The binder covers a surface of the ribosomal silencing factor RsfS from Nitrospinota where strands bearing aliphatic and aromatic side chains meet helices and loops, with acidic residues scattered among the hydrophobic ones. The binder is an antibody Fv, and its residues are numbered sequentially along each chain.

Target sequence: MRESLSELQQLVVDAATEKKASNIILLDLRNRTDLTDYFLICSGNSKVQVQAIADNILEKTSGTPYDAVAQEGYQQGNWVILDLGDMIVHIFLQEVRTHFDLERLWGDVPVIAAMSE

Starting heavy-chain and light-chain sequences: VH: QVQLVQSGAEVKKPGASVKVSCKASGYTFKIYPIHWVRQAPGQGLEWMGYINLALGNTNYHQNFKDRVTMTRDTSISTAYMELSRLRSDDTAVYYCARNRGVAPMDAQFEPWGQGTTVTVSS VL: DIVMSQSPSSLSASVGDRVTITCKSSQSLRLEGYDENFLAWYQQKPGKSPKLLIYWASNRASGVPDRFSGSGSGTDFTLTISSLQPEDFATYYCQQFYSGITFGQGTKLEIK

Modelled complex:
Amino acid sequence: MRESLSELQQLVVDAATEKKASNIILLDLRNRTDLTDYFLICSGNSKVQVQAIADNILEKTSGTPYDAVAQEGYQQGNWVILDLGDMIVHIFLQEVRTHFDLERLWGDVPVIAAMSE
Amino acid sequence: QVQLVQSGAEVKKPGASVKVSCKASGYTFKIYPIHWVRQAPGQGLEWMGYINLALGNTNYHQNFKDRVTMTRDTSISTAYMELSRLRSDDTAVYYCARNRGVAPMDAQFEPWGQGTTVTVSS
Amino acid sequence: DIVMSQSPSSLSASVGDRVTITCKSSQSLRLEGYDENFLAWYQQKPGKSPKLLIYWASNRASGVPDRFSGSGSGTDFTLTISSLQPEDFATYYCQQFYSGITFGQGTKLEIK
């Protein structure tokens, strides 16, 4: 990563990495929509891990300017969405991500960062 | 709470185009994809495609890809479907429908718009 | 496209009857390694838009009465109405979202 991450970006990436999220992609939406600035996309290998990633992101952003304003999908654990205002976090069960070939959804959106593991 | 309100009925001649609007309200998440599904008189449901309101990207069924354009205006939370080179067999009720979730391919629809009747006759 | 075949195409039943509608897919709709299936059921009354009844094959949507249930896995799915009510006369559609999106041809349920 040549450009340093913002405080929000680094906080969420660190929280996801701490729970061993994989295939982390940070997308720049600032020139595509005014609904949010960034998508952060990552995966877990089980529903429990997906939920743990979500929990950790929520814990680390709680009490900051980046408090979540909404969340969806937590109970099913297939595709959890955390709306942090300036960023929307997408946490996938990897099998769902693979099944739908979801890499193609954002293929032409600028990538700020990408981390395989 | 969540509502999809569509534009009114249209009568068109063969060869014309129609543009149907679908205004979303009642939620702060404008990231839910909008799908378009049509139903010819006495027939079943036919999926046409979707647009992701946040990303603006689209996916069209092969049967419509040459004639359909789906767009959105995020400032007014409105999706549009335009179908060109209309034929008489395009006479149908056109529905917009929201994904129950934020994933376009997790396509389980709730709610549906009220439908827009498009009649194509000479 | 995955073909969705409903049976029967129509049926007549009386209030209070137990009704079963089946849906078969041309390939498995099951998420590999999980009990989840990519299937939904809709109800459509004449002149109205469809209404989601069942999502992920077996989960009732909000506000759907307990008499509606979905079951099945893989290629074979069933919608059951345990005690038919007057307001249940409608056309019912299954829909897959495993690969692309296709609907069954519909099952018209009429009062006898």

All structures and changes in binding described here are computed predictions, not measurements.

The first variant carries light-chain Y55S, at a framework tyrosine that only grazes target Q76. Predicted binding is essentially unchanged, and the starting design remains the running best. The serine makes no lasting contact, while heavy-chain L55 gains one with target W106. The tyrosine ring appears to contribute little.

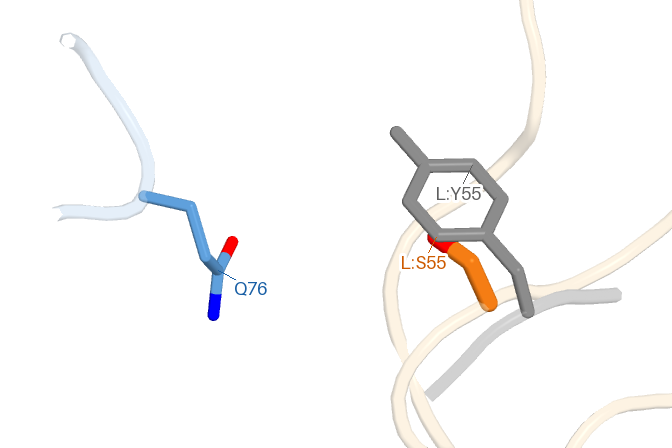
Light-chain Y55S near target Q76, with the old side chain gray, the new one orange and target residues blue. Only one of the repeated predictions is pictured each time, with dashes for its possible hydrogen bonds; the text follows the consensus of the predictions, so the two can differ.

Heavy-chain P104L replaces a CDR-H3 proline that rests against target L105. The result is a large predicted loss. No reliable pose emerges, so contacts cannot explain it, although proline's constrained backbone may help shape the loop.

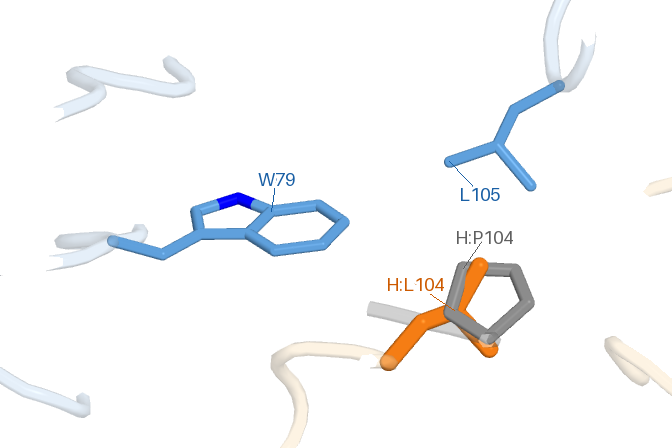
Heavy-chain P104L beside target W79 and L105.

The next variant pairs heavy-chain I31Y in CDR-H1 with light-chain Y34V in CDR-L1. The isoleucine touches target I88, while the light-chain tyrosine lies against target L93 and E95 and hydrogen-bonds to E95. Together the mutations give a large predicted gain, and both enter the running best.

Heavy-chain Y31 now meets target L35 and hydrogen-bonds to D83, and light-chain V34 sits against target N78. The pose shifts, bringing heavy-chain P104 and M105 onto target W79 and heavy-chain V102 onto target E72, while the salt bridge from light-chain E36 to target K47 is among the contacts lost. Tyrosine plausibly suits a site offering both a leucine and a carboxylate, but neither mutation can be credited alone.

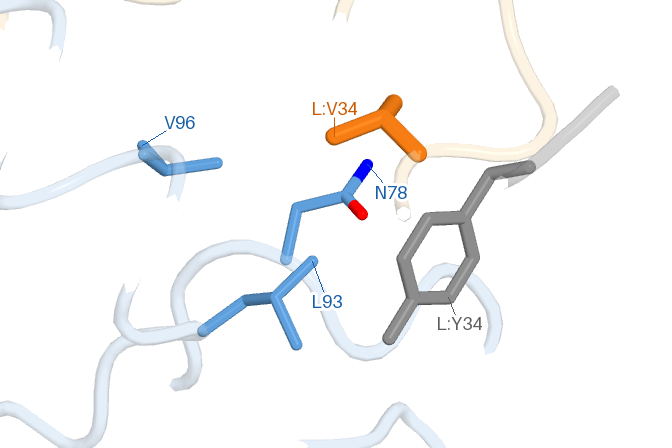
Light-chain Y34V near target N78, L93 and V96, with the old binder superimposed on the new pose.

Heavy-chain Y31D exchanges that tyrosine, with its contacts to target L35 and D83, for a short acid. A predicted loss follows. The aspartate only brushes target L35 and F39, and heavy-chain A54 loses its backbone hydrogen bond to target T33. The likely costs are the missing ring and hydroxyl, and a negative charge near target D83.

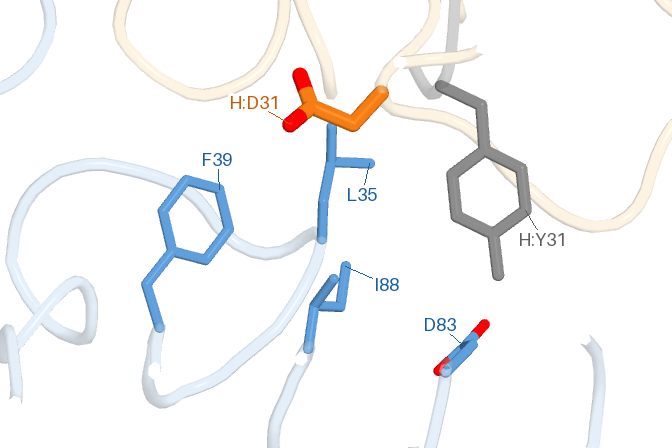
Heavy-chain Y31D among target L35, F39, D83 and I88.

In CDR-H2, heavy-chain N57K alters an asparagine that hydrogen-bonds to the backbone of target L105. This variant shows a predicted loss, even though the lysine forms a salt bridge with target D108. An ion pair at the end of a flexible side chain may be worth less than a short, well-placed bond to the backbone.

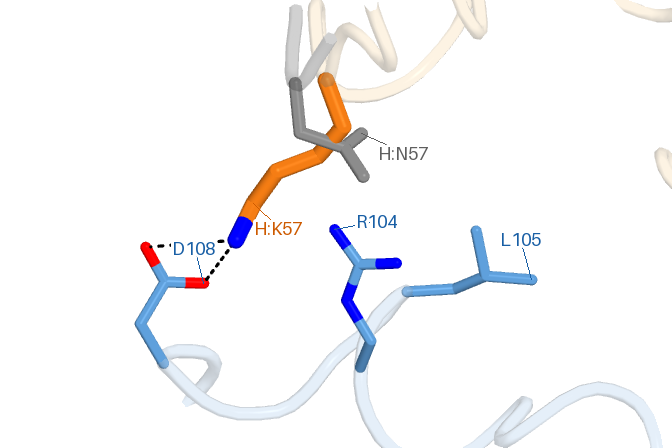
Heavy-chain N57K beside target R104, L105 and D108.

Heavy-chain Y31N and light-chain F38Y together change the tyrosine at target L35 and D83 and a CDR-L1 phenylalanine that leans on target F100. The pair brings a predicted loss. Light-chain Y38 still reaches target F100, whereas heavy-chain N31 merely skims target L35 and lacks the bond to D83. That points toward the heavy-chain mutation, though the effects are not separated.

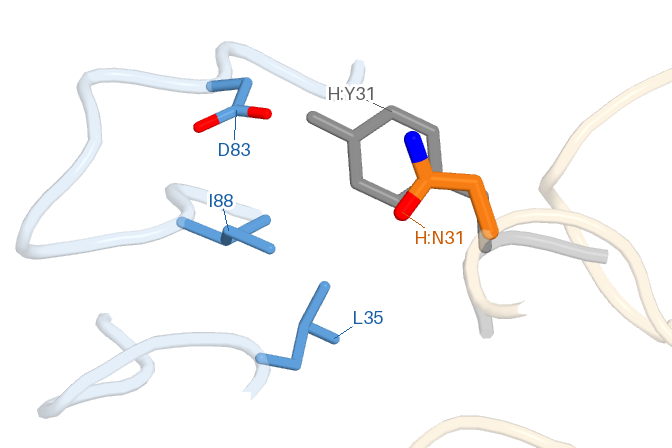
Heavy-chain Y31N with target L35, D83 and I88.

Heavy-chain Y31I with light-chain F38I makes the same two positions aliphatic, removing the rings that face target L35 and F100. The outcome is a predicted loss. Heavy-chain I31 touches target L35 and I88 but has no hydroxyl for D83, and light-chain I38 touches target H99 and F100. The pose moves, and heavy-chain P104 and M105 leave target W79. This fits a role for the tyrosine in setting the pose, although either mutation could be responsible.

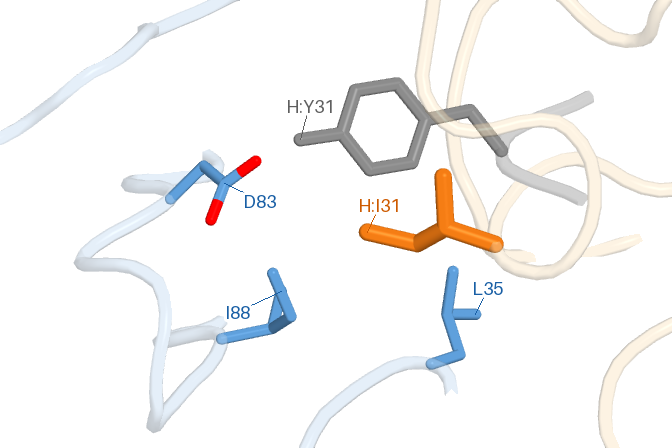
Heavy-chain Y31I with target L35, D83 and I88.

Heavy-chain A103S adds a hydroxyl to a CDR-H3 alanine lying against target W79. It gives a predicted loss. The serine keeps that contact, so the contacts offer no explanation. One possibility is that the hydroxyl sheds water beside the indole without finding a new partner.

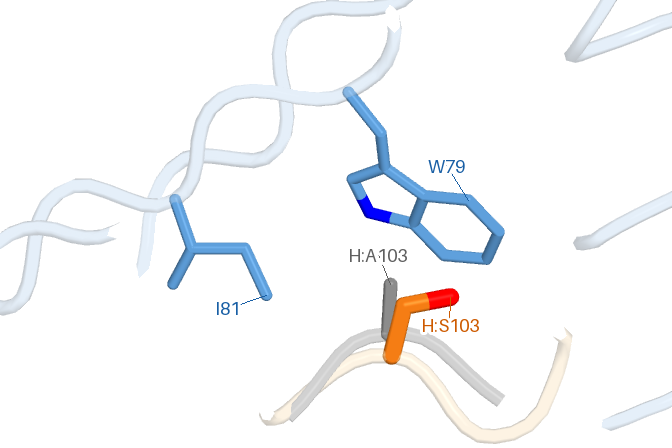
Heavy-chain A103S beside target W79 and I81.

Light-chain V34L lengthens the valine that sits against target N78. The extra carbon comes with a predicted loss. Leucine makes only glancing contact with target N78, L93, E95 and V96, suggesting that valine's compact shape seats better here.

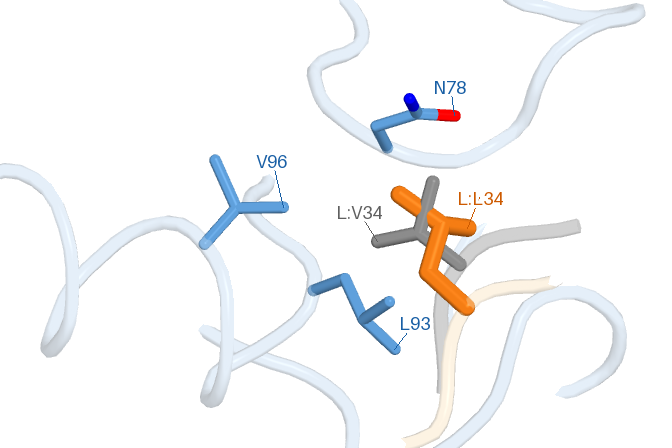
Light-chain V34L near target N78, L93 and V96.

Heavy-chain P104N replaces the proline, which in the running best touches both target W79 and L105. Here too there is a predicted loss. Asparagine retains only the W79 contact, and a new one between heavy-chain L55 and target F39 does not compensate. Since leucine also fares poorly, proline's shape and rigidity probably matter more than hydrophobicity alone.

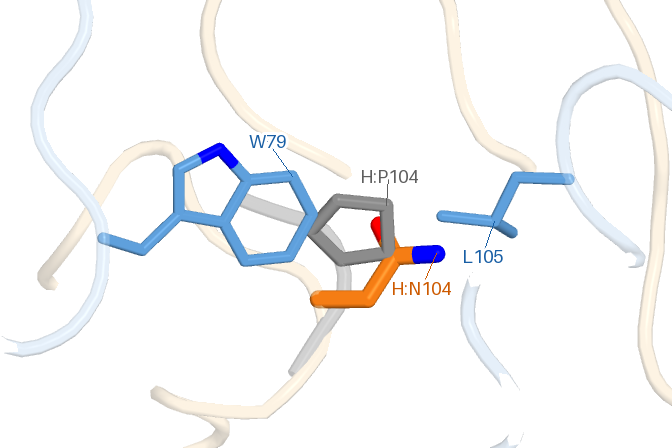
Heavy-chain P104N beside target W79 and L105.

Light-chain V34H puts a polar ring in place of the valine at target N78. The exchange produces a predicted loss. Histidine settles against target L93 instead, apparently a poor trade for the N78 contact.

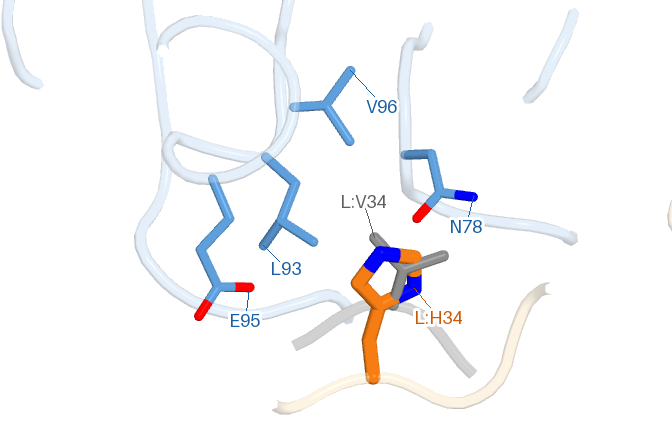
Light-chain V34H among target N78, L93, E95 and V96.

Light-chain V34F offers a nonpolar ring where the valine meets target N78. This also yields a predicted loss, although phenylalanine touches both target N78 and L93, and heavy-chain L55 reaches target W106. The contacts do not account for the result, but the leucine and histidine variants likewise suggest that added bulk is unwelcome.

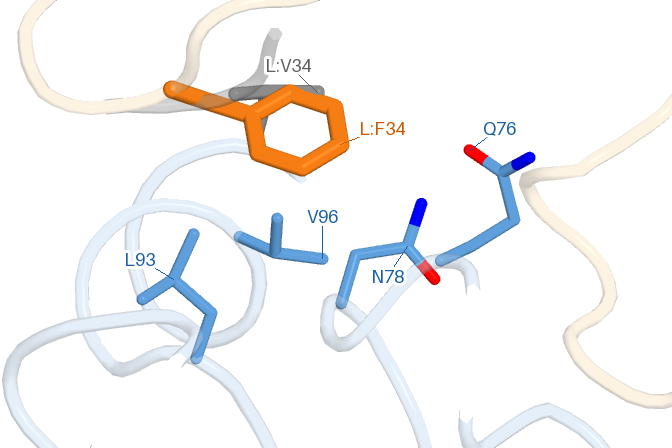
Light-chain V34F among target Q76, N78, L93 and V96.

Light-chain V34G and W56A remove the valine at target N78 and a CDR-L2 tryptophan resting on target Q76. A predicted loss results, and the running best stays as it is. Neither new residue holds a contact with the target, and CDR-H3 rearranges its contacts, with heavy-chain M105 moving from target W79 to L105. Lost packing is a likely cause, but each mutation's share is unknown.

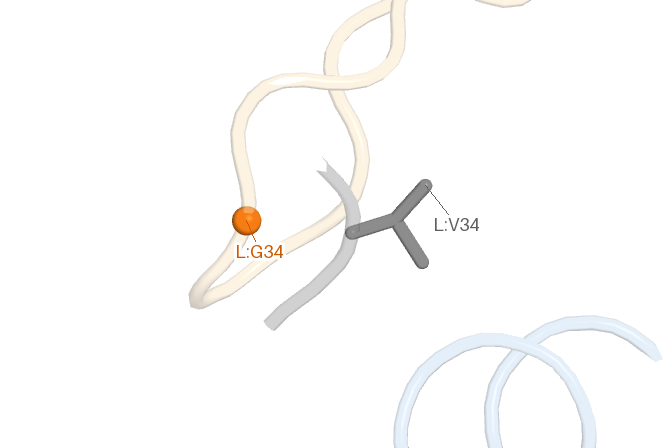
Light-chain V34G, with the old binder superimposed on the new pose and no target residue near enough to draw.

Heavy-chain Y31W and N57R enlarge two residues that form hydrogen bonds, to target D83 and the backbone of target L105 respectively. The predicted loss is large. Tryptophan lies against target I81, D83 and I88, while arginine bonds to the backbone of target R104 and forms a salt bridge with D108. Both original hydrogen bonds are gone, and the new contacts seem unable to replace them, though the loss cannot be assigned to one mutation.

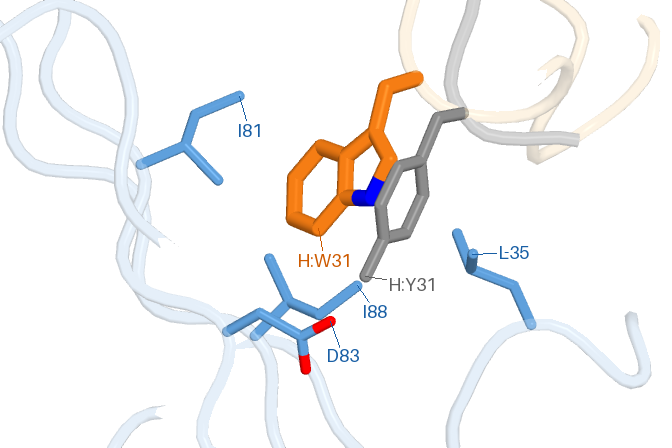
Heavy-chain Y31W among target L35, I81, D83 and I88.

Heavy-chain V102W enlarges a CDR-H3 valine that touches target E72 and I81 and makes a backbone hydrogen bond to E72. A large predicted gain makes this variant the running best. Tryptophan keeps those interactions and extends across target A70 and Q71, so its flat indole probably covers strand surface that valine cannot reach. Elsewhere, heavy-chain K30 gains a salt bridge with target D83, and heavy-chain L55 and M105 reach target W106 and N78 respectively. Heavy-chain Y32 gives up its hydrogen bond to target E72.

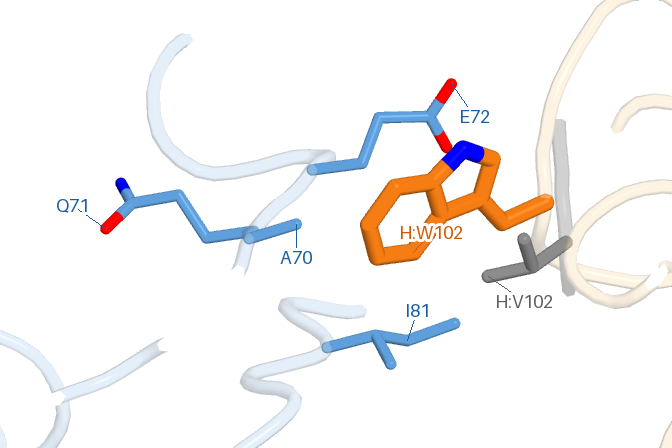
Heavy-chain V102W beside target A70, Q71, E72 and I81.

Heavy-chain A54I changes a CDR-H2 alanine that makes a backbone hydrogen bond to target T33. It brings a predicted gain and joins the running best. Isoleucine preserves the bond and adds contacts with target F39 and I88, apparently filling a hydrophobic space beyond a methyl group's reach. Neighboring heavy-chain L55 gains contact with target R32, while heavy-chain K30 leaves target L35.

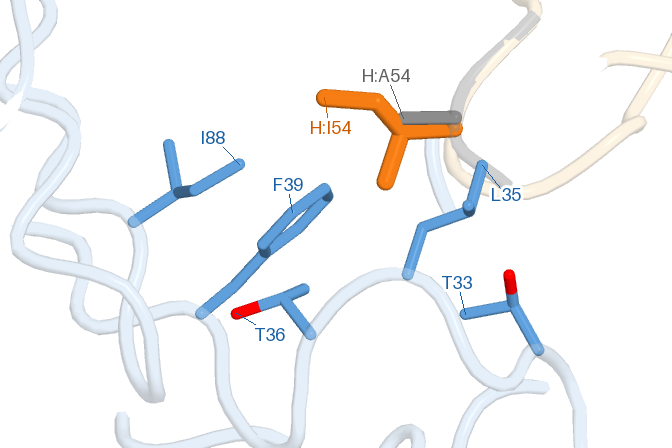
Heavy-chain A54I among target T33, L35, T36, F39 and I88.

The best design overall combines heavy-chain I31Y, A54I and V102W with light-chain Y34V. It shows a large predicted gain over the start, and its interface is modelled with confidence.

Final sequences: VH: QVQLVQSGAEVKKPGASVKVSCKASGYTFKYYPIHWVRQAPGQGLEWMGYINLILGNTNYHQNFKDRVTMTRDTSISTAYMELSRLRSDDTAVYYCARNRGWAPMDAQFEPWGQGTTVTVSS VL: DIVMSQSPSSLSASVGDRVTITCKSSQSLRLEGVDENFLAWYQQKPGKSPKLLIYWASNRASGVPDRFSGSGSGTDFTLTISSLQPEDFATYYCQQFYSGITFGQGTKLEIK

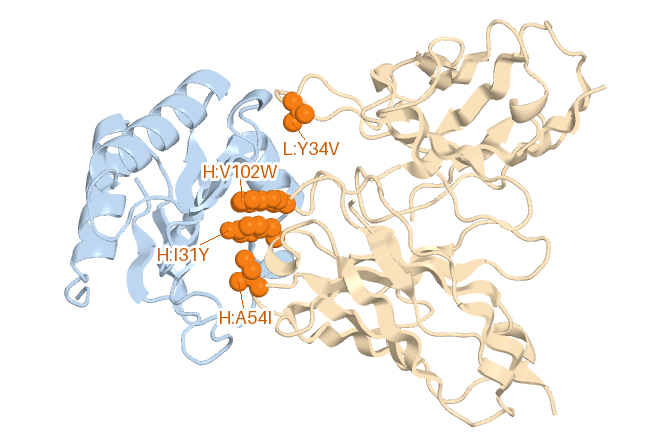
The whole final complex, with the target pale blue, the binder pale orange and the side chains that differ from the start as orange spheres.

On this surface, the predictions favor a heavy chain that adds packing over the target's strands while keeping key hydrogen bonds. That means a broad aromatic at heavy-chain 102, across target A70 to E72 and I81, and a branched hydrophobic residue at heavy-chain 54, against target F39 and I88. Tyrosine is preferred at heavy-chain 31, where it bonds to target D83, and asparagine at heavy-chain 57, where it bonds to the backbone of target L105. Against target W79, the favored residues are the small, nonpolar heavy-chain A103 and the rigid P104.

The light chain does best with a compact valine at 34 against target N78, while light-chain L31, F38 and Y98 cover the target helix bearing V96, H99 and F100. The predictions argue against added bulk at light-chain 34, an acid at heavy-chain 31, a hydroxyl at heavy-chain 103, replacing the proline at heavy-chain 104, and trading the hydrogen bond at heavy-chain 57 for a salt bridge.